Side-chain substitutions in an antibody Fv against a bacterial DUF1540 protein

The starting design was an antibody Fv that sat mostly on loops of a bacterial DUF1540 domain-containing protein. All structures and binding changes described here came from computation, not experiment.

Target: MEMPVVNRCEATSCAYNRDGMCHATAITVGDASHAHCDTFFTASTRGGDQETVGRVGACKMSDCRHNVVLECQAPGIHIGYSQDEAECVTYAPA

Starting Fv: VH: QVQLVQSGAEVKKPGASVKVSCKAFGYTFTKYDIHWVRQAPGQGLEWVGWILPRLGDTNYAQKFQGRVTMTRDTSISTAYMELSRLRSDDTAVYYCARYDLETNAMDIWGQGTMVTVSS VL: DIQMTQSPSSVSASVGDRVTIACRASESVGKLLNWYQQRPGKAPQLLIYAASNLESGVPSRFSGSGSGTDFTLTINSLQPEDFATYYCQQAFGIYSTFGGGTKLEIK

A model of the two together, with the target as the first chain:
Amino acid sequence: MEMPVVNRCEATSCAYNRDGMCHATAITVGDASHAHCDTFFTASTRGGDQETVGRVGACKMSDCRHNVVLECQAPGIHIGYSQDEAECVTYAPA
Amino acid sequence: QVQLVQSGAEVKKPGASVKVSCKAFGYTFTKYDIHWVRQAPGQGLEWVGWILPRLGDTNYAQKFQGRVTMTRDTSISTAYMELSRLRSDDTAVYYCARYDLETNAMDIWGQGTMVTVSS
Amino acid sequence: DIQMTQSPSSVSASVGDRVTIACRASESVGKLLNWYQQRPGKAPQLLIYAASNLESGVPSRFSGSGSGTDFTLTINSLQPEDFATYYCQQAFGIYSTFGGGTKLEIK
Repeated sequence: MEMPVVNRCEATSCAYNRDGMCHATAITVGDASHAHCDTFFTASTRGGDQETVGRVGACKMSDCRHNVVLECQAPGIHIGYSQDEAECVTYAPA
Repeated sequence: QVQLVQSGAEVKKPGASVKVSCKAFGYTFTKYDIHWVRQAPGQGLEWVGWILPRLGDTNYAQKFQGRVTMTRDTSISTAYMELSRLRSDDTAVYYCARYDLETNAMDIWGQGTMVTVSS
Repeated sequence: DIQMTQSPSSVSASVGDRVTIACRASESVGKLLNWYQQRPGKAPQLLIYAASNLESGVPSRFSGSGSGTDFTLTINSLQPEDFATYYCQQAFGIYSTFGGGTKLEIK
């Protein structure tokens, strides 16, 4: 299964975000307890490759029903943003 | 039951505006996007745009930029689409649809609102 | 802007027939392609999401396949209630587009 695309990202303050799309080559999702975008980074300069759409390289949220051996199997994910945190809102605990 | 209920049919003159409402029942309104899709008589489906109810963020198809405004009121679980500077080719049924962020698909549709623009 | 081309625009078939409808995207949409059924006078209904996943409550005679740019919807053993128009829809990124539709008429 191909790595899922980051189909939309609400974190417009992220260096990799342009017009709601992620341009990091790949992101990592999750820490010990939260499905956050681990690649989120606020900077004054733009990052990434404007000709690519970011994909999920790894996901630590092992309780997500889309997670198989720490790889996301969703067809595409959405990154939400609230309270200064970027997180996967496609996350679905089993 | 999960459903979307839209406001009633509208008849407008060219140059006017119309505002269609879409009230959500039976689910957490802020966990799903609302998409708007229109269908002119005898024609296919045309995507208008979406609103994210949690933050109010919107994205519109290019042909509607500058004429459409999507809003919501989370306290009454209701989304709105306003289309301004109406012309006769805006005559269509306007649908709202719930968009599931896990499946990336419109899984629940409103009944549609007929908007007729005639002089 | 990703353009979606459906073919055929209409098809006539008999009850019990197998019908295949094609959808082509102007650029890759991965598996982010959905199929909808619209019966006359009704709102569209989701049939297939993510190219091949059957929505809950949809009869098993419906199936979808494809990825990238080329997709098909197949109806096995056509029933009278399948008289409708079928639309594909790409859901790649922050914009969406529908195919032009395929009207299925029962002979």

Numbering is sequential along each chain, not an antibody scheme. Binder residues are labelled heavy or light, and unlabelled residues belong to the target.

Target Arg8 formed a salt bridge with heavy Asp33 and lay against heavy Trp50, while heavy Leu52, Arg54 and Asp57 of CDR-H2 clustered around target Glu10. CDR-H3 reached Asn7, Arg65, His66, Gly76, His78 and Thr90. Light Leu32 and Ala50 covered target Pro75, and the CDR-L3 backbone hydrogen-bonded to Asn7.

1. The first round tried light I94T in CDR-L3, where isoleucine rested on Arg8 and Met21. Predicted binding was essentially unchanged, and the start remained the incumbent, or running best. Threonine lay against Gly20 and Met21, apparently an even trade.

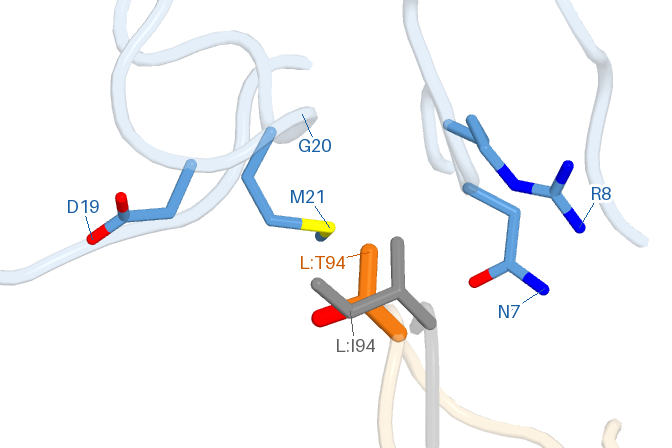
Light I94T near Arg8, Gly20 and Met21, with the old side chain gray, the new one orange and target residues blue. Dashes in these pictures mark polar contacts in a single prediction; the text counts only contacts that most of the models share.

2. Heavy R54Y/Y99E/E102N replaced the arginine paired with Glu10, a tyrosine grazing Asn7 and His78, and the glutamate bonded to Arg65 and His66. The set was predicted to impair binding severely, and no reliable pose emerged. Removing both salt bridges was a plausible cause, though no single substitution could be blamed.

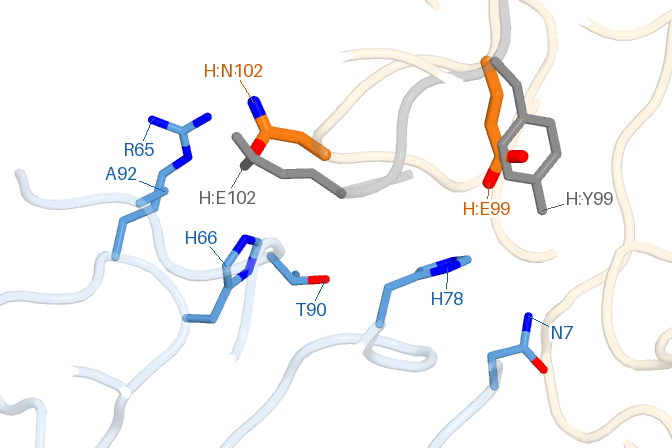
Heavy Y99E/E102N overlaid on the incumbent's pose, near Asn7, Arg65, His66 and His78.

3. Heavy D57S changed the CDR-H2 aspartate lying close to Glu10. This variant was expected to be a much stronger binder and became the incumbent. Serine hydrogen-bonded to Glu10, probably turning repulsion between carboxylates into attraction. The loop's other contacts shifted too: heavy Leu55 met Gly80, while heavy Leu52 lost its packing on Glu10 and heavy Arg54 its salt bridge there.

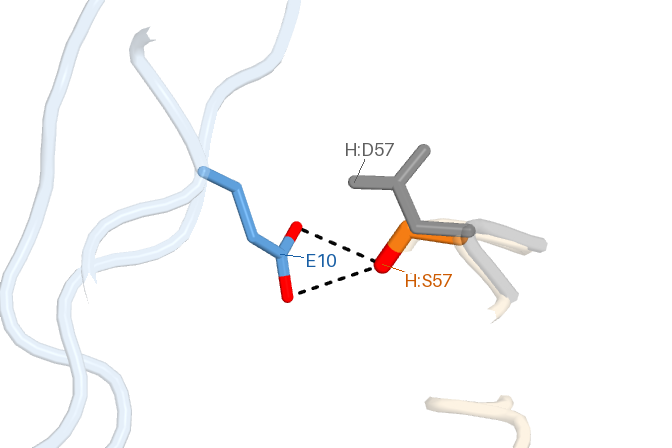
Heavy D57S beside Glu10, with the old binder overlaid on the new pose.

4. Heavy E102D shortened the CDR-H3 glutamate that paired with Arg65 and both hydrogen-bonded to and leaned on His66. It was predicted to be very damaging, and the complex could not be placed with confidence. The charge was unchanged, so reach probably mattered.

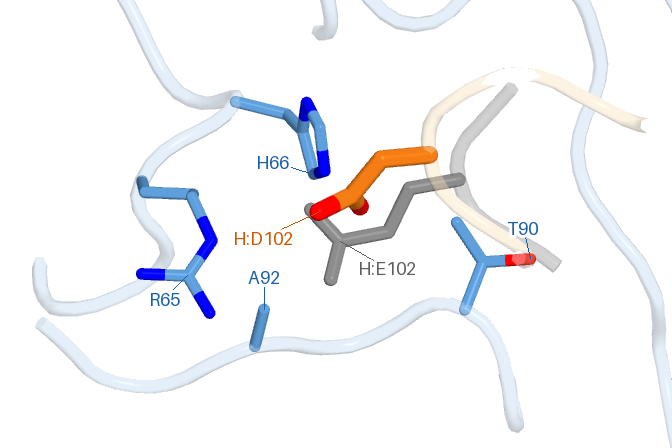
Heavy E102D overlaid on the incumbent's pose, near Arg65 and His66.

5. Heavy R54V removed an arginine that now formed a salt bridge with Glu87. A far weaker binder was expected, with no dependable pose. Short, uncharged valine presumably had no way to replace that pairing.

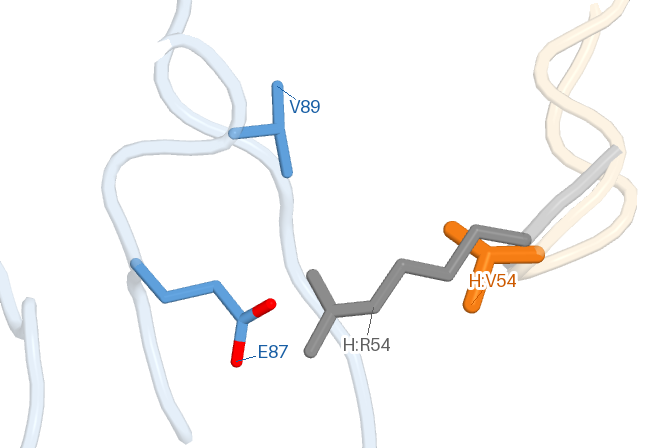
Heavy R54V overlaid on the incumbent's pose, near Glu87 and Val89.

6. Heavy S57N put an amide in place of the hydroxyl bonded to Glu10. This was predicted to impair binding greatly and left the pose uncertain. Asparagine can also donate hydrogen bonds, so serine's small size or geometry seemed to count as well as its neutrality.

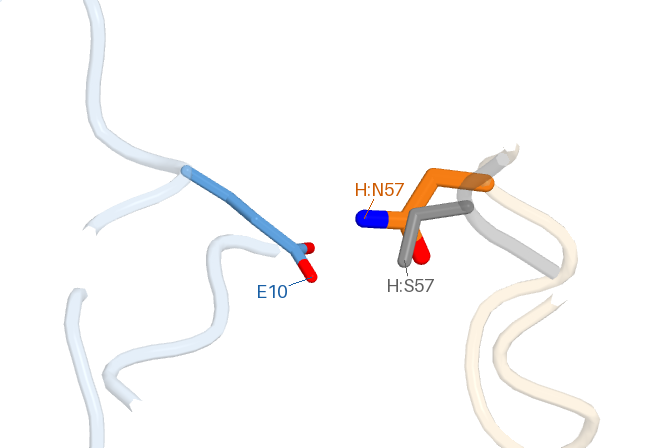
Heavy S57N overlaid on the incumbent's pose, beside Glu10.

7. Heavy L52G/E102S came with light L32V. The heavy leucine only brushed Arg8 and Glu10, the glutamate held Arg65 and His66, and the light leucine covered Pro75. Together they were predicted to be highly damaging, and no trustworthy pose resulted. Losing the glutamate may have sufficed, given round 4.

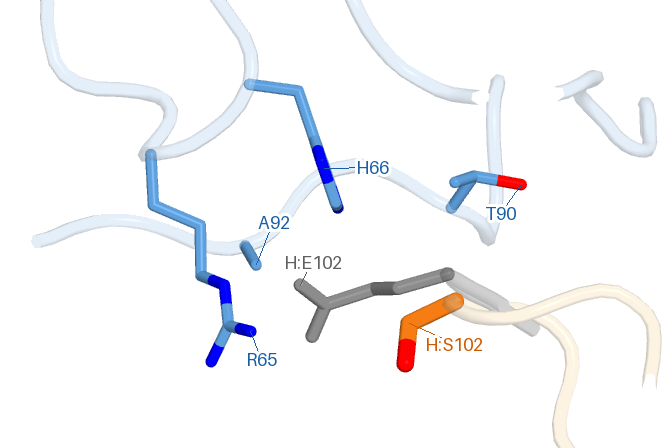
Heavy E102S near Arg65 and His66.

8. Heavy L101M/E102Q and light F92Y altered a leucine lying on His78 and Val89 with its backbone bonded to Thr90, the glutamate at Arg65 and His66, and a phenylalanine against Val53. The result was expected to be a much weaker binder, with an unresolved pose. Glutamine keeps glutamate's length but not its charge, one possible explanation among three changes.

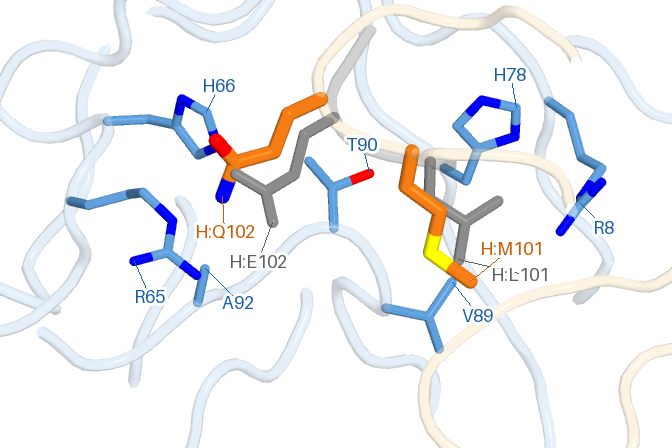
Heavy L101M/E102Q overlaid on the incumbent's pose, near Arg65, His66, His78 and Val89.

9. Heavy L52F was combined with light G30N/I94T. The leucine skimmed Arg8 and Glu10, the CDR-L1 glycine had no lasting contact, and the isoleucine touched Arg8 and Gly20. The combination was predicted to improve binding, and all three substitutions entered the incumbent. Phenylalanine packed against Val89, asparagine hydrogen-bonded to Arg55, and threonine kept isoleucine's partners. The new contacts were the likely source of the gain, but neither was tested alone.

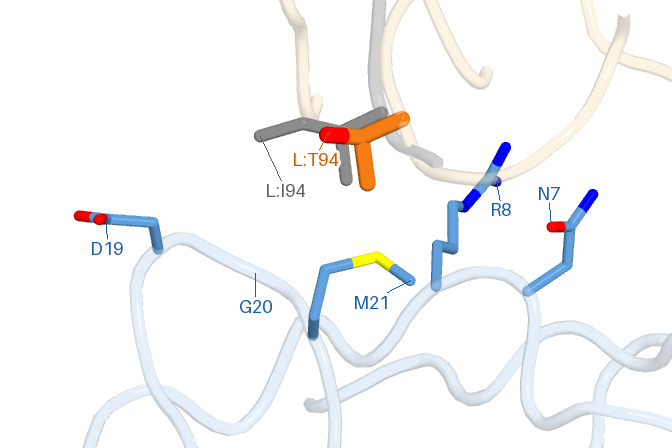
Light I94T near Arg8, Gly20 and Met21.

10. Heavy F52L/E102D with light N30Q changed the partners of Val89, of Arg65 and His66, and of Arg55. These were predicted to impair binding sharply, and the model settled on no clear pose. Heavy E102D had done similar harm alone, so little could be inferred about the other two.

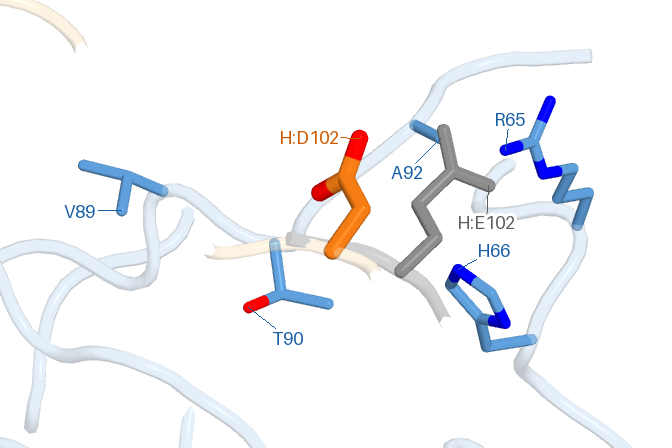
Heavy E102D near Arg65, His66 and Thr90.

11. Heavy N104Q accompanied light N30S/G93S. Heavy Asn104 hydrogen-bonded to Asn7, His78 and the Gly76 backbone, light Asn30 to Arg55, and the light Gly93 backbone to Asn7. The prediction was for a far weaker binder. Disturbed hydrogen bonding was a reasonable guess, but there was no firm pose to check it against.

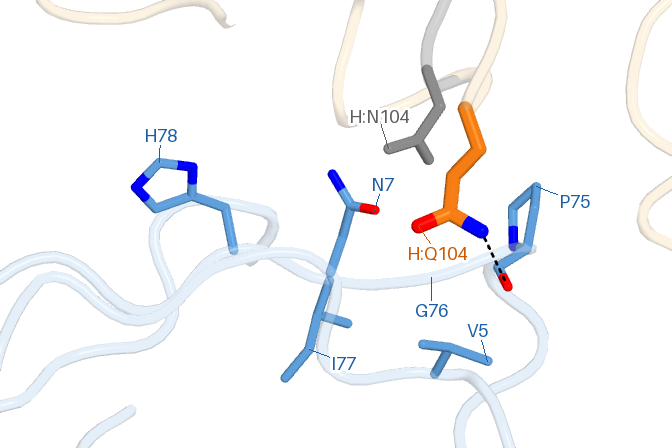
Heavy N104Q near Asn7, Gly76 and His78.

12. Heavy W50D exchanged the tryptophan against Arg8 for an acid. It was predicted to be strongly damaging, even though aspartate formed a salt bridge with Arg8. Light Thr94 also left Arg8 and bonded to the Asp19 backbone. With heavy Asp33 already supplying a countercharge, the broad aromatic surface was probably worth more than another acid.

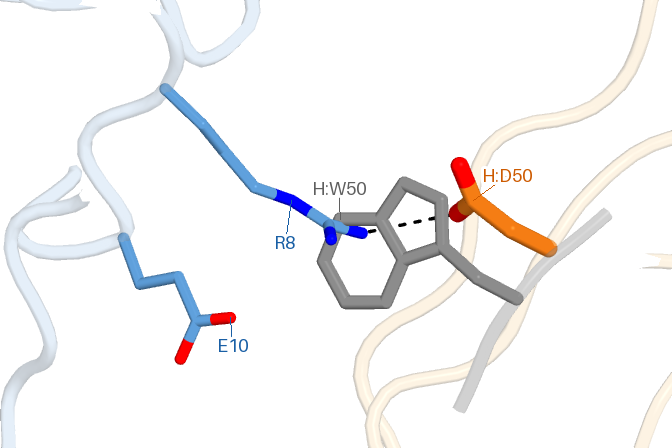
Heavy W50D near Arg8 and Glu10.

13. Heavy N104P and light T94L/Y95S replaced the asparagine linking Asn7, Gly76 and His78, the threonine on Arg8 and Gly20, and a tyrosine without a stable contact. A much weaker binder was expected. Proline merely grazed Pro75, and the bonds from heavy Leu101 to Thr90 and light Asn30 to Arg55 disappeared. Added packing, by light Leu94 on Met21 and heavy Leu55 on Glu10, apparently could not compensate.

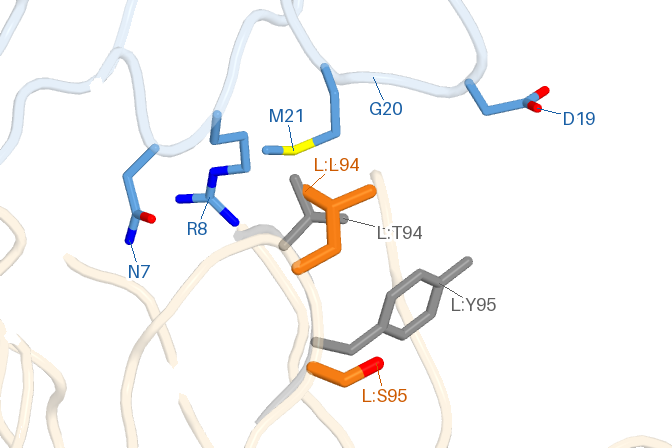
Light T94L/Y95S near Arg8, Gly20 and Met21.

14. Heavy N104G with light N30S/T94Y changed that same heavy asparagine, the partner of Arg55, and the threonine on Arg8 and Gly20. This was predicted to impair binding severely. Glycine held no steady contact, serine barely reached Glu2, and tyrosine only skimmed Asn7, Arg8 and Met21. Heavy Leu101 and heavy Glu102 lost their hydrogen bonds to Thr90 and His66, suggesting a wider loosening of CDR-H3.

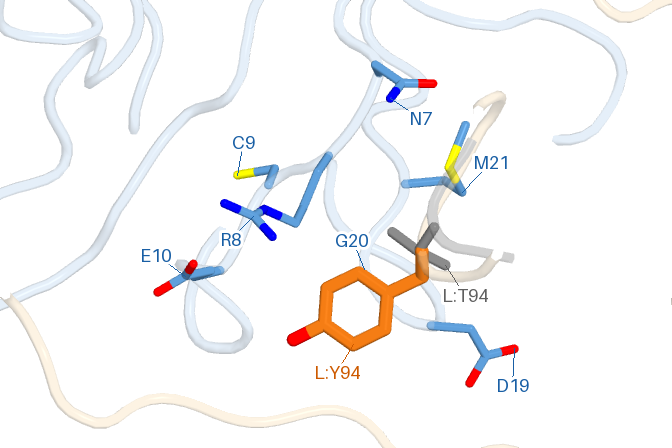
Light T94Y near Asn7, Arg8 and Met21.

15. Heavy Y99N removed a CDR-H3 ring that by now rested on His78. The substitution was predicted to be very damaging. Asparagine made no lasting contact, heavy Leu101 lost its bond to Thr90, and heavy Asn104 lost those to Gly76 and His78. New contacts appeared, from heavy Glu102 to Gly76 and Thr90 and from heavy Asn104 to Asn7, so the ring may have held the loop in its more favorable arrangement.

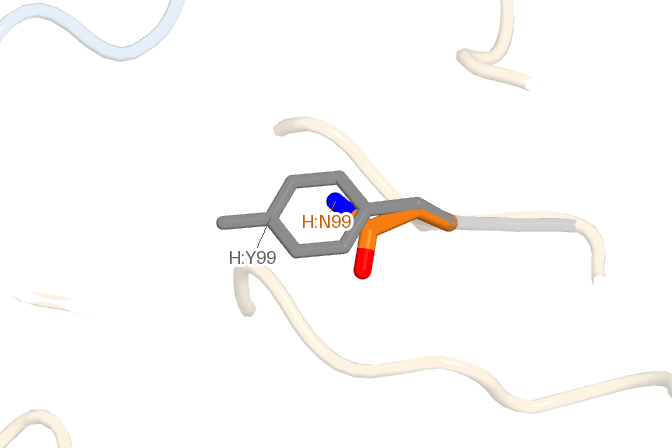
Heavy Y99N, with the old binder overlaid on the new pose.

16. Heavy N104Q, alone this time, lengthened the amide bonded to Asn7, Gly76 and His78. The variant was expected to be a far weaker binder. Yet glutamine kept all those hydrogen bonds and added packing against His78, so the contacts did not explain the result.

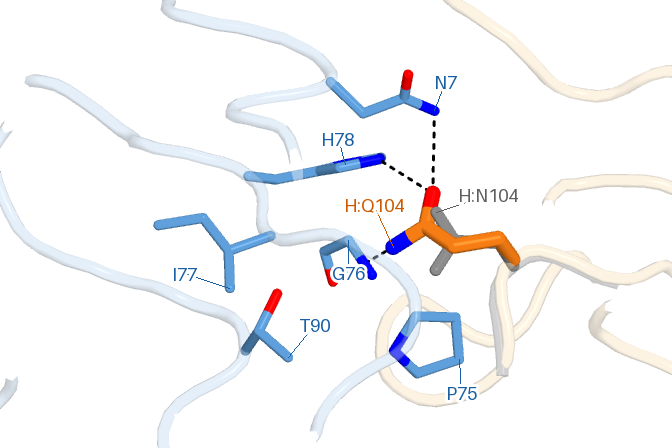
Heavy N104Q among Asn7, Pro75, Gly76 and His78.

17. Heavy S57D returned aspartate to the position hydrogen-bonded to Glu10. It was predicted to impair binding greatly, and no convincing pose was found. This mirrored round 3 and again pointed to charge repulsion.

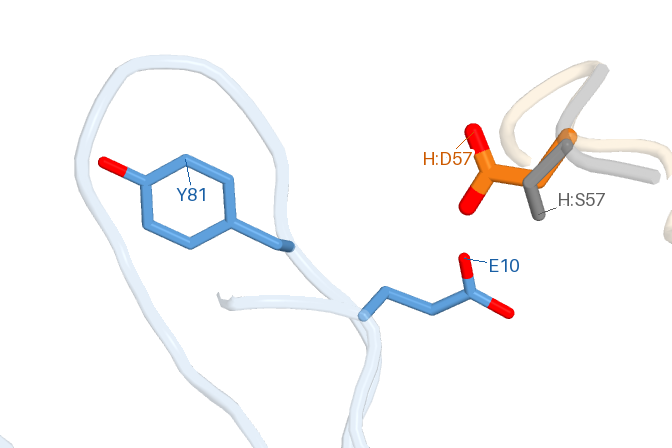
Heavy S57D near Glu10 and Tyr81.

18. Light S96T added a methyl group to a CDR-L3 serine with no persistent target contact. It was predicted to be tolerated, with binding about the same, and the incumbent stayed. Threonine made no steady contact either, which probably explained the indifference.

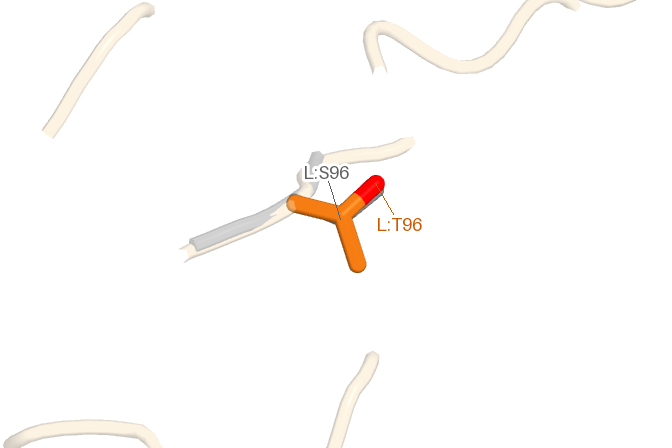
Light S96T in close-up.

The best design overall was that of round 9, carrying heavy L52F/D57S and light G30N/I94T. It was expected to be a much stronger binder than the start, and its interface was modelled with confidence.

Final Fv: VH: QVQLVQSGAEVKKPGASVKVSCKAFGYTFTKYDIHWVRQAPGQGLEWVGWIFPRLGSTNYAQKFQGRVTMTRDTSISTAYMELSRLRSDDTAVYYCARYDLETNAMDIWGQGTMVTVSS VL: DIQMTQSPSSVSASVGDRVTIACRASESVNKLLNWYQQRPGKAPQLLIYAASNLESGVPSRFSGSGSGTDFTLTINSLQPEDFATYYCQQAFGTYSTFGGGTKLEIK

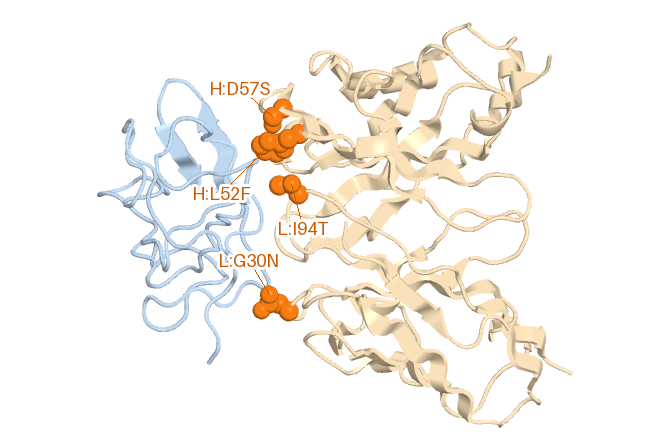
The final complex, with the target pale blue, the binder pale orange and side chains that differ from the start as orange spheres.

For this target, the predictions favored a closely fitted CDR-H3: a full-length acid at heavy Glu102 for Arg65 and His66, a short amide at heavy Asn104 for Asn7, Gly76 and His78, and a ring at heavy Tyr99 against His78, with heavy Leu101 packed alongside. In CDR-H2 they favored aromatic heavy Trp50 on Arg8, positive heavy Arg54 facing Glu87, and a small neutral donor, heavy Ser57, beside Glu10.

Heavy Phe52 on Val89 and light Asn30 at Arg55 were favored only as part of a combination. Heavy Asp33 at Arg8, the light-chain packing on Pro75 and the CDR-L3 backbone bonds to Asn7 were present at start and finish but never tested separately. Light positions 94 and 96 both accepted threonine.

The predictions argued against placing an acid beside Glu10, removing the arginine facing Glu87, or trading the rings at heavy 50 and 99 for small polar groups. They also warned against assuming that conservative substitutions are safe, since one methylene fewer at heavy 102, or one more at heavy 104, greatly weakened predicted binding.